Tuning a minibinder against ferredoxin:thioredoxin reductase

The surface covered on ferredoxin:thioredoxin reductase from Oceanispirochaeta combines a helical face with several neighboring loops, mixing nonpolar patches, exposed backbone and acidic side chains. A 64-residue minibinder lies across it, using mainly its strands and its second helix. All structures and outcomes described here are model predictions, and none comes from an experiment.

Target sequence: MGRKTREDVQLFLEAVSKKQGLILNNDKDHVDSIADGLMEMYNSLGYFNCPCREAWGDRKKDRDIICPCSYCEMDVQEYGQCYCGLFVSEDSQDKELGSIPDRRDDELYP

Starting binder: QKHVVFWIKEPGGRPQIFVSREGVSEEEIEEIRRLAEEKGYLVIIFEIPEFILERLLERLRRRQ

Structure prediction before any mutation:
């Protein structure tokens, strides 16, 4: 697979936002930070693995935390933000990101 | 301030996470990548915000 640039990651995130009905956090510095992590994960693993969670580095074992993770919609609905703070509810825009519970079962971690 | 995380995995092994709060030079990063390639290790190096580092470290402590 070819390498991804930061611009490629931004286009991916915008596509996810549109397709899934998720709202990107308007804190550009935060989004850029997470996007850099996504770029490094893709260029190393071949998929956009979550940079905010401990990963196996195995696509099958990591499937639930490939961006957008399986938990994102529920976390946004329940807490106003996803785990990494990449996507937020409309009401949580401009709020400082908080720590939210990790919805991923401990048994799924390495 | 962002921290540099090294995620290192040997084939068939568990991932290991190392953190440099002070950062690492580009020369050090290239050496780490070269050694990892030589040994067949997968290494991923990226910067993370403090609150994400704290979550990662908290999880690792609970596992041990």
């Amino acid at each position: 697979m070819g390498r991804k640039t930061r611009e490629d990651v931004q286009l991916f995130l915008e596509a996810v936002s549109k397709k899934q009905g998720l709202i990107l956090n308007n804190d550009k510095d935060h989004v850029d930070s997470i996007a850099d992590g996504l770029m490094e994960m893709y260029n190393s693993l071949g998929y956009f693995n979550c940079p905010c969670r401990e990963a196996w580095g195995d696509r099958k074992k990591d499937r639930d935390i490939i961006c957008p993770c399986s938990y994102c919609e529920m976390d946004v609905q329940e807490y106003g933000q996803c785990y990494c703070g990449l996507f937020v509810s409309e009401d949580s825009q401009d709020k400082e990101l908080g720590s939210i519970p990790d919805r991923r079962d401990d048994e799924l971690y390495p | 301030q962002k921290h540099v995380v090294f995620w290192i995995k040997e084939p068939g092994g568990r991932p290991q996470i190392f953190v440099s709060r002070e950062g690492v030079s580009e020369e050090e990063i290239e050496e780490i990548r070269r050694l990892a390639e030589e040994k067949g290790y997968l290494v991923i190096i990226f910067e993370i915000p403090e609150f994400i580092l704290e979550r990662l470290l908290e999880r690792l402590r609970r596992r041990q």

Each variant carries one or two swaps in the binder and is compared with the reference, the best design so far. The starting binder is the first reference.

The first variant makes the swap Ile52Met in the second helix, where isoleucine rests against target Cys52. Predicted affinity rises. Methionine keeps that contact and adds target Ser33, Ile34 and Pro51, while binder Phe51 also settles against Ser33 and Ile34. A longer, flexible side chain probably bridges the target's helix and loop more easily. Met52 is carried forward.

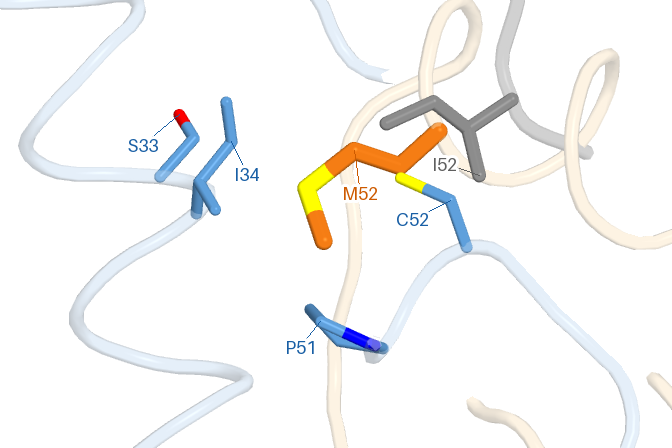
Ile52Met, with the old side chain in gray, the new one in orange, and target Ser33, Ile34, Pro51 and Cys52 in blue. Throughout, dashed lines are the polar contacts of just the one model drawn; the description keeps to bonds found in a majority of the models.

Further along that helix, Arg59Phe replaces an arginine that forms a salt bridge with target Glu54, lies against Tyr109 and hydrogen bonds to the backbone of Pro110. Predicted binding is sharply reduced, and the binder can no longer be placed reliably. A rigid ring may fit poorly at this partly acidic site.

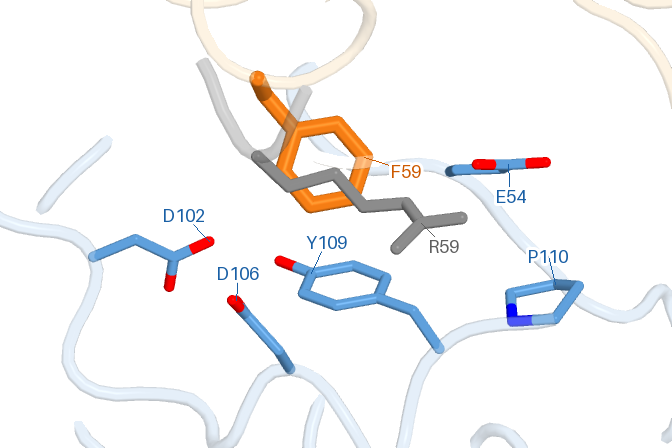
Arg59Phe beside target Glu54, Asp106, Tyr109 and Pro110.

Arg14Asn and Ile17Leu come together. The loop arginine touches target Pro110, and the isoleucine, on the second strand, meets target Glu54. The result is a large predicted loss. Asn14 only grazes target Trp56, Leu17 still meets Glu54, and binder Phe51 loses target Ser33 and Ile34. Either swap could be responsible.

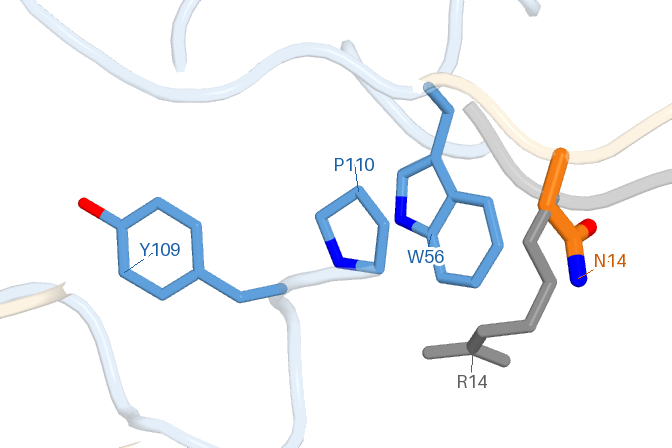
Arg14Asn near target Trp56, Tyr109 and Pro110.

Another variant pairs Lys9Phe with Leu56Val. Lys9, on the first strand, brushes target Trp56. Leu56, in the second helix, sits against target Cys52 and Arg53 and shares a backbone hydrogen bond with Cys52. Predicted affinity falls steeply. With no dependable model of the complex, the effects of the added ring and the shortened side chain cannot be separated.

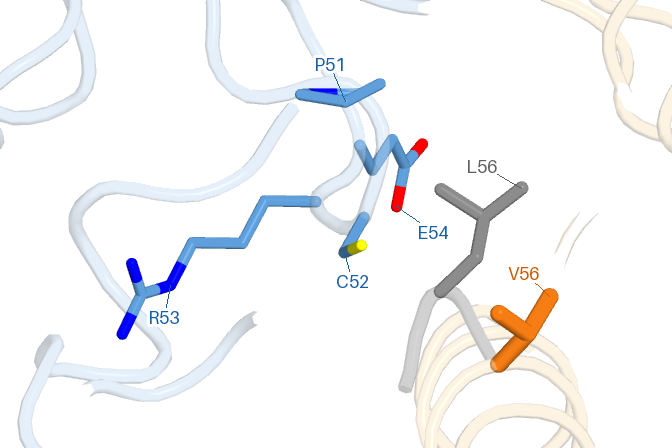
Leu56Val by target Pro51, Cys52, Arg53 and Glu54.

Ile17Val trims one carbon from the strand residue that meets target Glu54. The swap is predicted to diminish binding. Valine keeps the contact, but binder Met52 loses target Ser33, and binder Arg55 loses target Cys52 and a backbone hydrogen bond to Tyr83. The local contacts leave the result unexplained, though the missing carbon may help seat the binder.

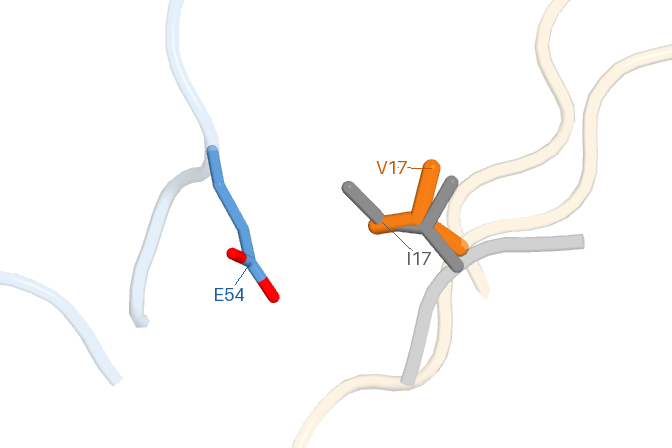
Ile17Val next to target Glu54.

Leu56Ile moves the branch point of the side chain lying on target Cys52 and Arg53. Predicted binding is improved, and this variant becomes the reference. Isoleucine touches only Cys52, and binder Arg55 gives up a backbone hydrogen bond to target Tyr83, so the contacts offer no clear reason for the gain.

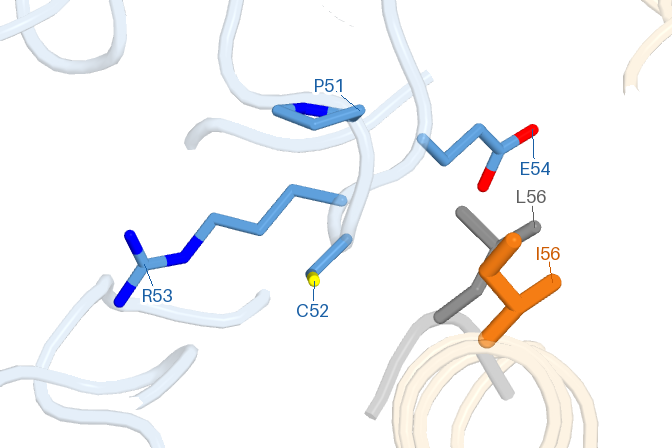
Leu56Ile with target Pro51, Cys52, Arg53 and Glu54.

In the loop before the second strand, Pro15Thr replaces a proline that leans on target Pro110. Predicted affinity drops markedly. Threonine makes only glancing contact with target Glu54, and binder Trp7 loses both its hydrogen bond to the backbone of target Ala55 and its contact with Gly57. Proline restricts backbone motion, so it may hold the loop and adjoining strands in place.

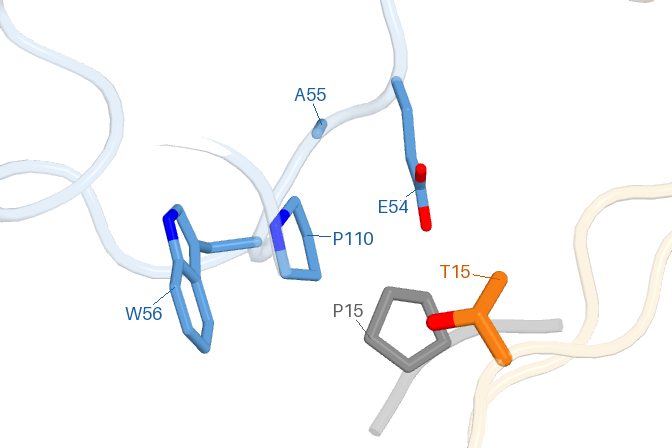
Pro15Thr among target Glu54, Ala55, Trp56 and Pro110.

Phe51Gln is next combined with Arg59Phe. Phe51, at the start of the second helix, covers target His30, Ser33 and Ile34. Arg59 now pairs with both Glu54 and Asp106 of the target, besides contacting Tyr109 and Pro110. Predicted binding is greatly reduced, and no trustworthy placement emerges. Arg59Phe alone did the same, so this says little about the glutamine.

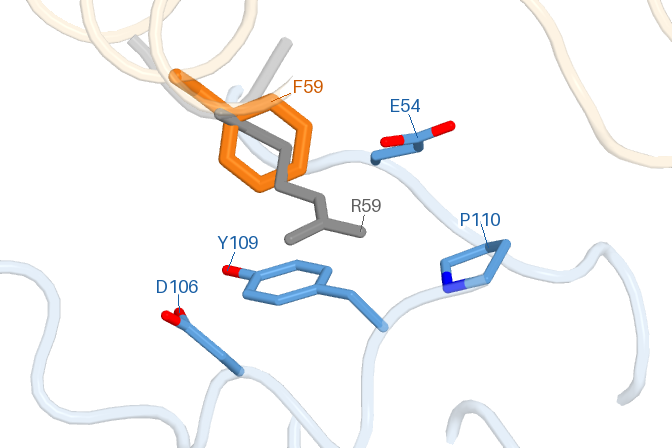
Arg59Phe facing target Glu54, Asp106, Tyr109 and Pro110.

Leu42Ser and Arg59Gly both shrink side chains. Leu42, on the third strand, skims target Ser44 and Leu45, while Arg59 holds the salt bridges just described. The pair brings a predicted gain, and both swaps enter the reference. Neither new residue keeps a lasting contact with the target. However, binder Arg63 now lies against target Asp106 and Tyr109, and binder Arg55 recovers its backbone hydrogen bond to target Tyr83. Freeing space may let the helix settle, although neither swap can be credited alone. The salt bridges from position 59 appear dispensable.

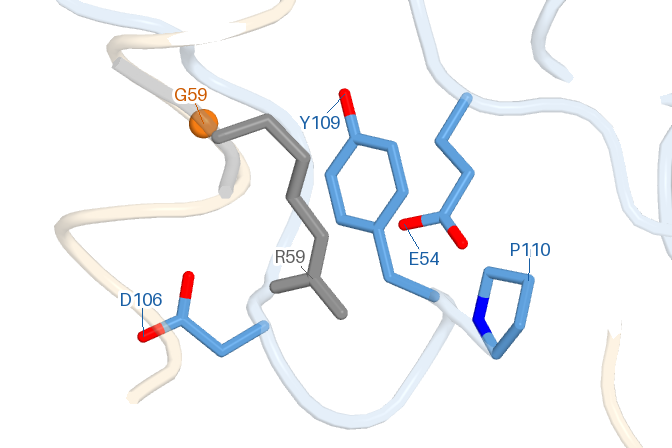
Arg59Gly near target Glu54, Asp106, Tyr109 and Pro110.

On this reference, Phe51Gln is joined by Gly59Phe, removing the ring from target His30, Ser33 and Ile34 and adding one where glycine has no steady partner. A large predicted loss follows. The binder shifts, with Gln51 hydrogen bonding to the backbone of target Leu97 and Phe59 meeting target Glu54 and Tyr109. Binder Met52 leaves target Ser33, Ile34 and Pro51, which suggests that the new contacts come at the expense of better ones.

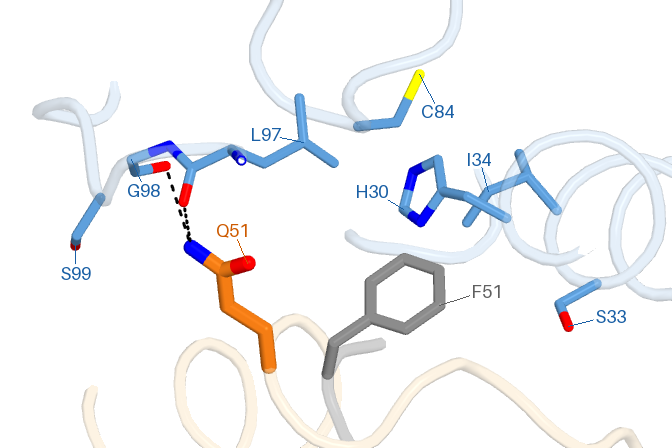
Phe51Gln with target His30, Ser33, Ile34 and Leu97.

Phe51Gln by itself tests the contact with target His30, Ser33 and Ile34. Predicted affinity falls sharply. Glutamine scarcely reaches His30, and binder Arg55 loses a backbone hydrogen bond to target Tyr83. This swap is enough for a large loss, probably because a polar amide cannot cover the patch as a broad, nonpolar ring does.

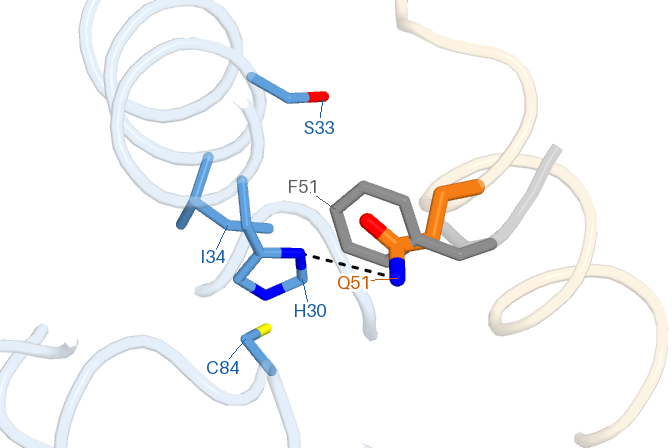
Phe51Gln beside target His30, Ser33, Ile34 and Cys84.

Glu54Met changes the binder's own Glu54, a second-helix residue with no stable target contact. Predicted binding is reduced. Methionine finds no partner either, and binder Arg62 rests less closely on target Asp106. The interface gives little explanation, though an exposed position generally suits a charged residue better than a greasy one.

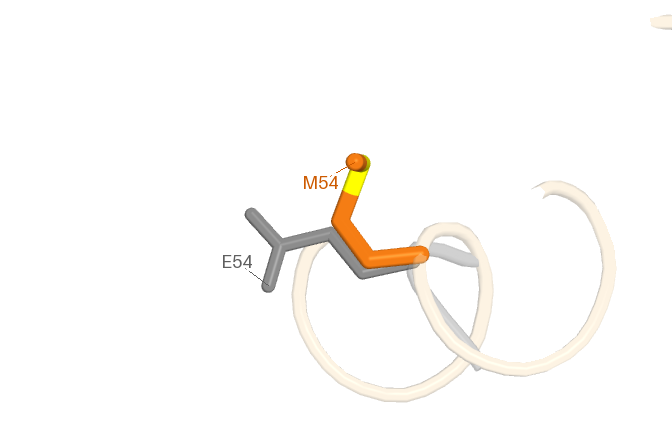
Glu54Met, with no target residue close enough to be drawn.

Gly59Phe alone places a ring where glycine makes no regular contact. It is predicted to diminish binding severely, leaving the binder's position uncertain. No arginine is removed this time, which points to phenylalanine itself as the problem in the earlier swaps here. Its rigid bulk may crowd the site.

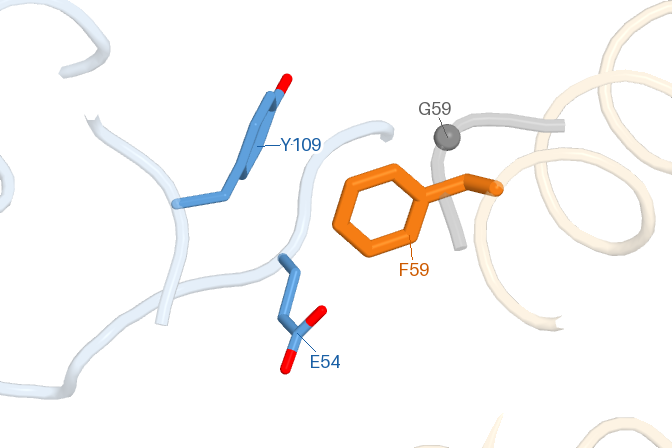
Gly59Phe by target Glu54 and Tyr109.

Ile44His and Met52Phe alter separate patches. Ile44, on the third strand, contacts target Ser44 and Leu45, and Met52 spans target Ser33, Ile34, Pro51 and Cys52. Together they give a heavy predicted loss. Histidine hydrogen bonds to Ser44 but loses Leu45, phenylalanine misses Ser33, and binder Trp7 loses its bond to target Ala55. Poorer packing at either site could be the cause.

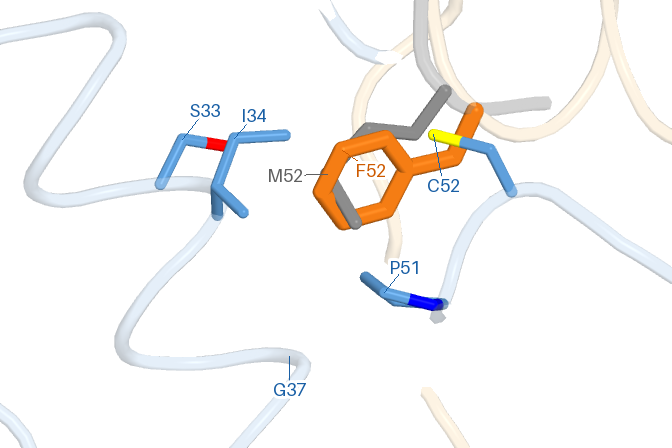
Met52Phe among target Ser33, Ile34, Pro51 and Cys52.

Arg14Leu accompanies Phe46Ala. Arg14 now only brushes target Pro110, whereas Phe46, on the third strand, lies over target Glu40 and Met41. Predicted affinity falls a long way. Leu14 has no steady partner, Ala46 hardly reaches Glu40, and binder Glu47 comes near that same acidic residue. Binder Trp7 also loses target Ala55 and Gly57. Lost ring packing and charge repulsion are plausible causes, but the loop swap may contribute.

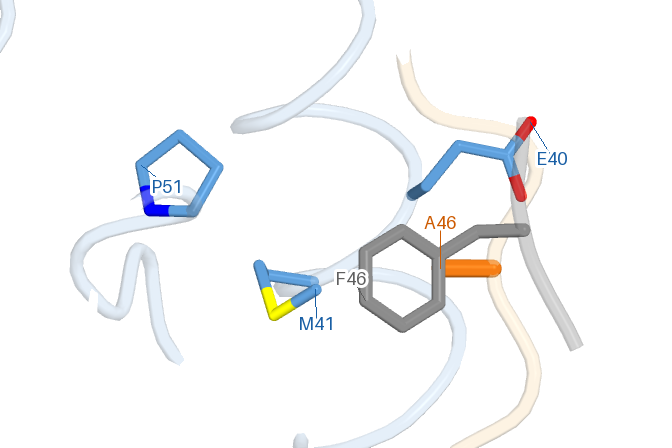
Phe46Ala near target Glu40, Met41 and Pro51.

Arg14Asp with Phe51Lys reverses the charge beside target Pro110 and replaces the ring on target His30, Ser33 and Ile34. Predicted binding is reduced. Asp14 grazes target Trp56, while Lys51 turns to target Leu97, touching it and hydrogen bonding to its backbone. Binder Met52 loses target Ser33, Ile34 and Pro51. This fits a need for nonpolar packing at position 51, though the aspartate's share is unknown.

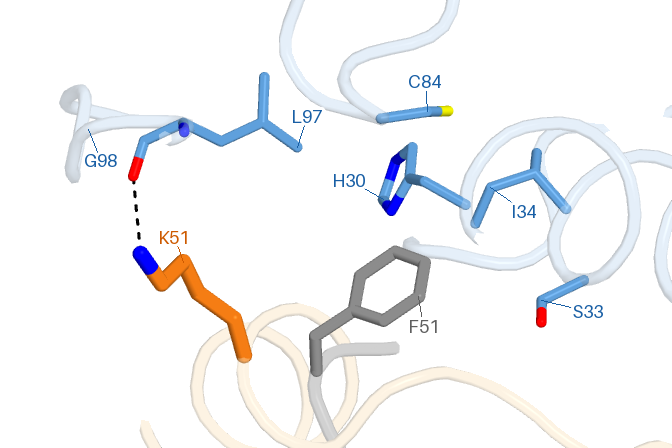
Phe51Lys with target His30, Ser33, Ile34 and Leu97.

Met52Gln puts a polar side chain of similar length on target Ser33, Ile34, Pro51 and Cys52. The predicted loss is large. Glutamine keeps Pro51 and Cys52 and hydrogen bonds to the Pro51 backbone, but lets go of Ser33 and Ile34. Length alone seems insufficient, and methionine's nonpolar character probably matters too.

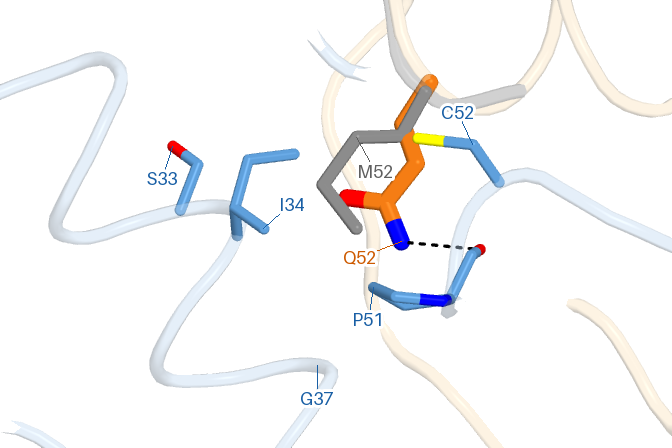
Met52Gln beside target Ser33, Ile34, Pro51 and Cys52.

Ile56Leu restores the original residue where isoleucine touches target Cys52. Predicted binding is essentially unchanged, and the reference keeps isoleucine. Leucine reaches target Cys52, Arg53 and Glu54, yet the wider contact brings no benefit. Isoleucine's earlier advantage may depend on the surrounding sequence, which has since changed at positions 42 and 59.

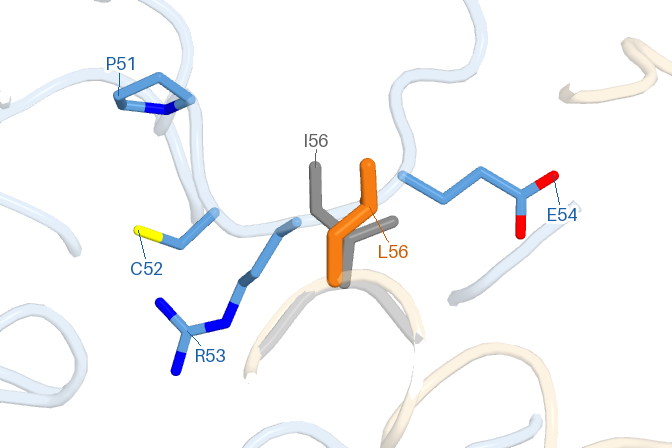
Ile56Leu by target Pro51, Cys52, Arg53 and Glu54.

Arg55Gln shortens a second-helix residue that lies against target Cys52, Tyr83 and Ser99 and hydrogen bonds to the backbones of Tyr83 and Gly98. Predicted affinity falls. Glutamine bonds to the backbones of target Tyr83 and Ile100, but the binder shifts, pulling its Trp7 from target Ala55 and Gly57 and its Pro15 from target Pro110. Arginine's reach probably lets it engage these loops without displacing the rest of the interface.

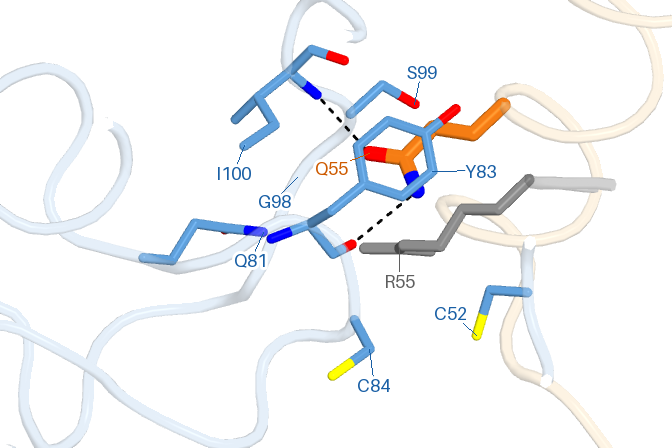
Arg55Gln among target Cys52, Tyr83, Gly98, Ser99 and Ile100.

The best design overall carries Leu42Ser, Ile52Met, Leu56Ile and Arg59Gly. Its predicted binding is greatly improved over the start, and its interface is modelled with confidence.

Final binder: QKHVVFWIKEPGGRPQIFVSREGVSEEEIEEIRRLAEEKGYSVIIFEIPEFMLERILEGLRRRQ

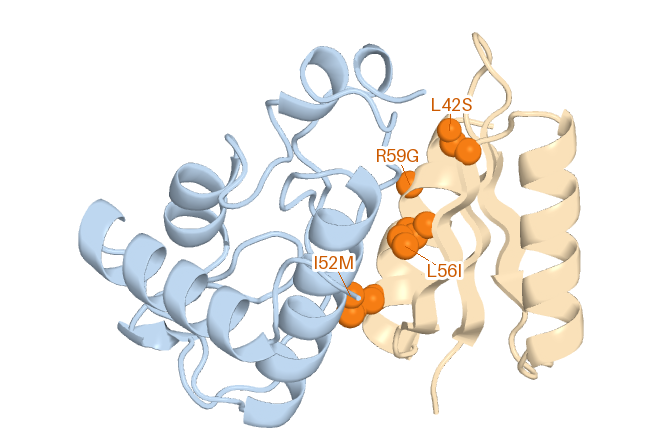
The final complex, with the target in pale blue, the binder in pale orange and the side chains that differ from the start as orange spheres.

For this target, the predictions favor nonpolar cover from the binder's second helix: an aromatic Phe51 over target His30, Ser33 and Ile34, a flexible Met52 reaching from that helix to target Pro51 and Cys52, and isoleucine or leucine at 56. They also favor a long Arg55 that bonds to the backbones of target Tyr83 and Gly98. In the final model, binder Arg62 pairs with target Asp102 and Asp106, and binder Arg63 with target Glu54, although neither arginine was varied.

On the strands and loop, the predictions support keeping a rigid Pro15 and the full bulk of Ile17. Binder Trp7, which bonds to the backbone of target Ala55, was never swapped. The case for nonpolar Ile44 and Phe46 on the target's helical face, and for small residues at 42 and 59, rests on paired swaps. The predictions weigh against phenylalanine at 59, methionine at 54, polar residues at 51 or 52, and trading established packing for a new hydrogen bond.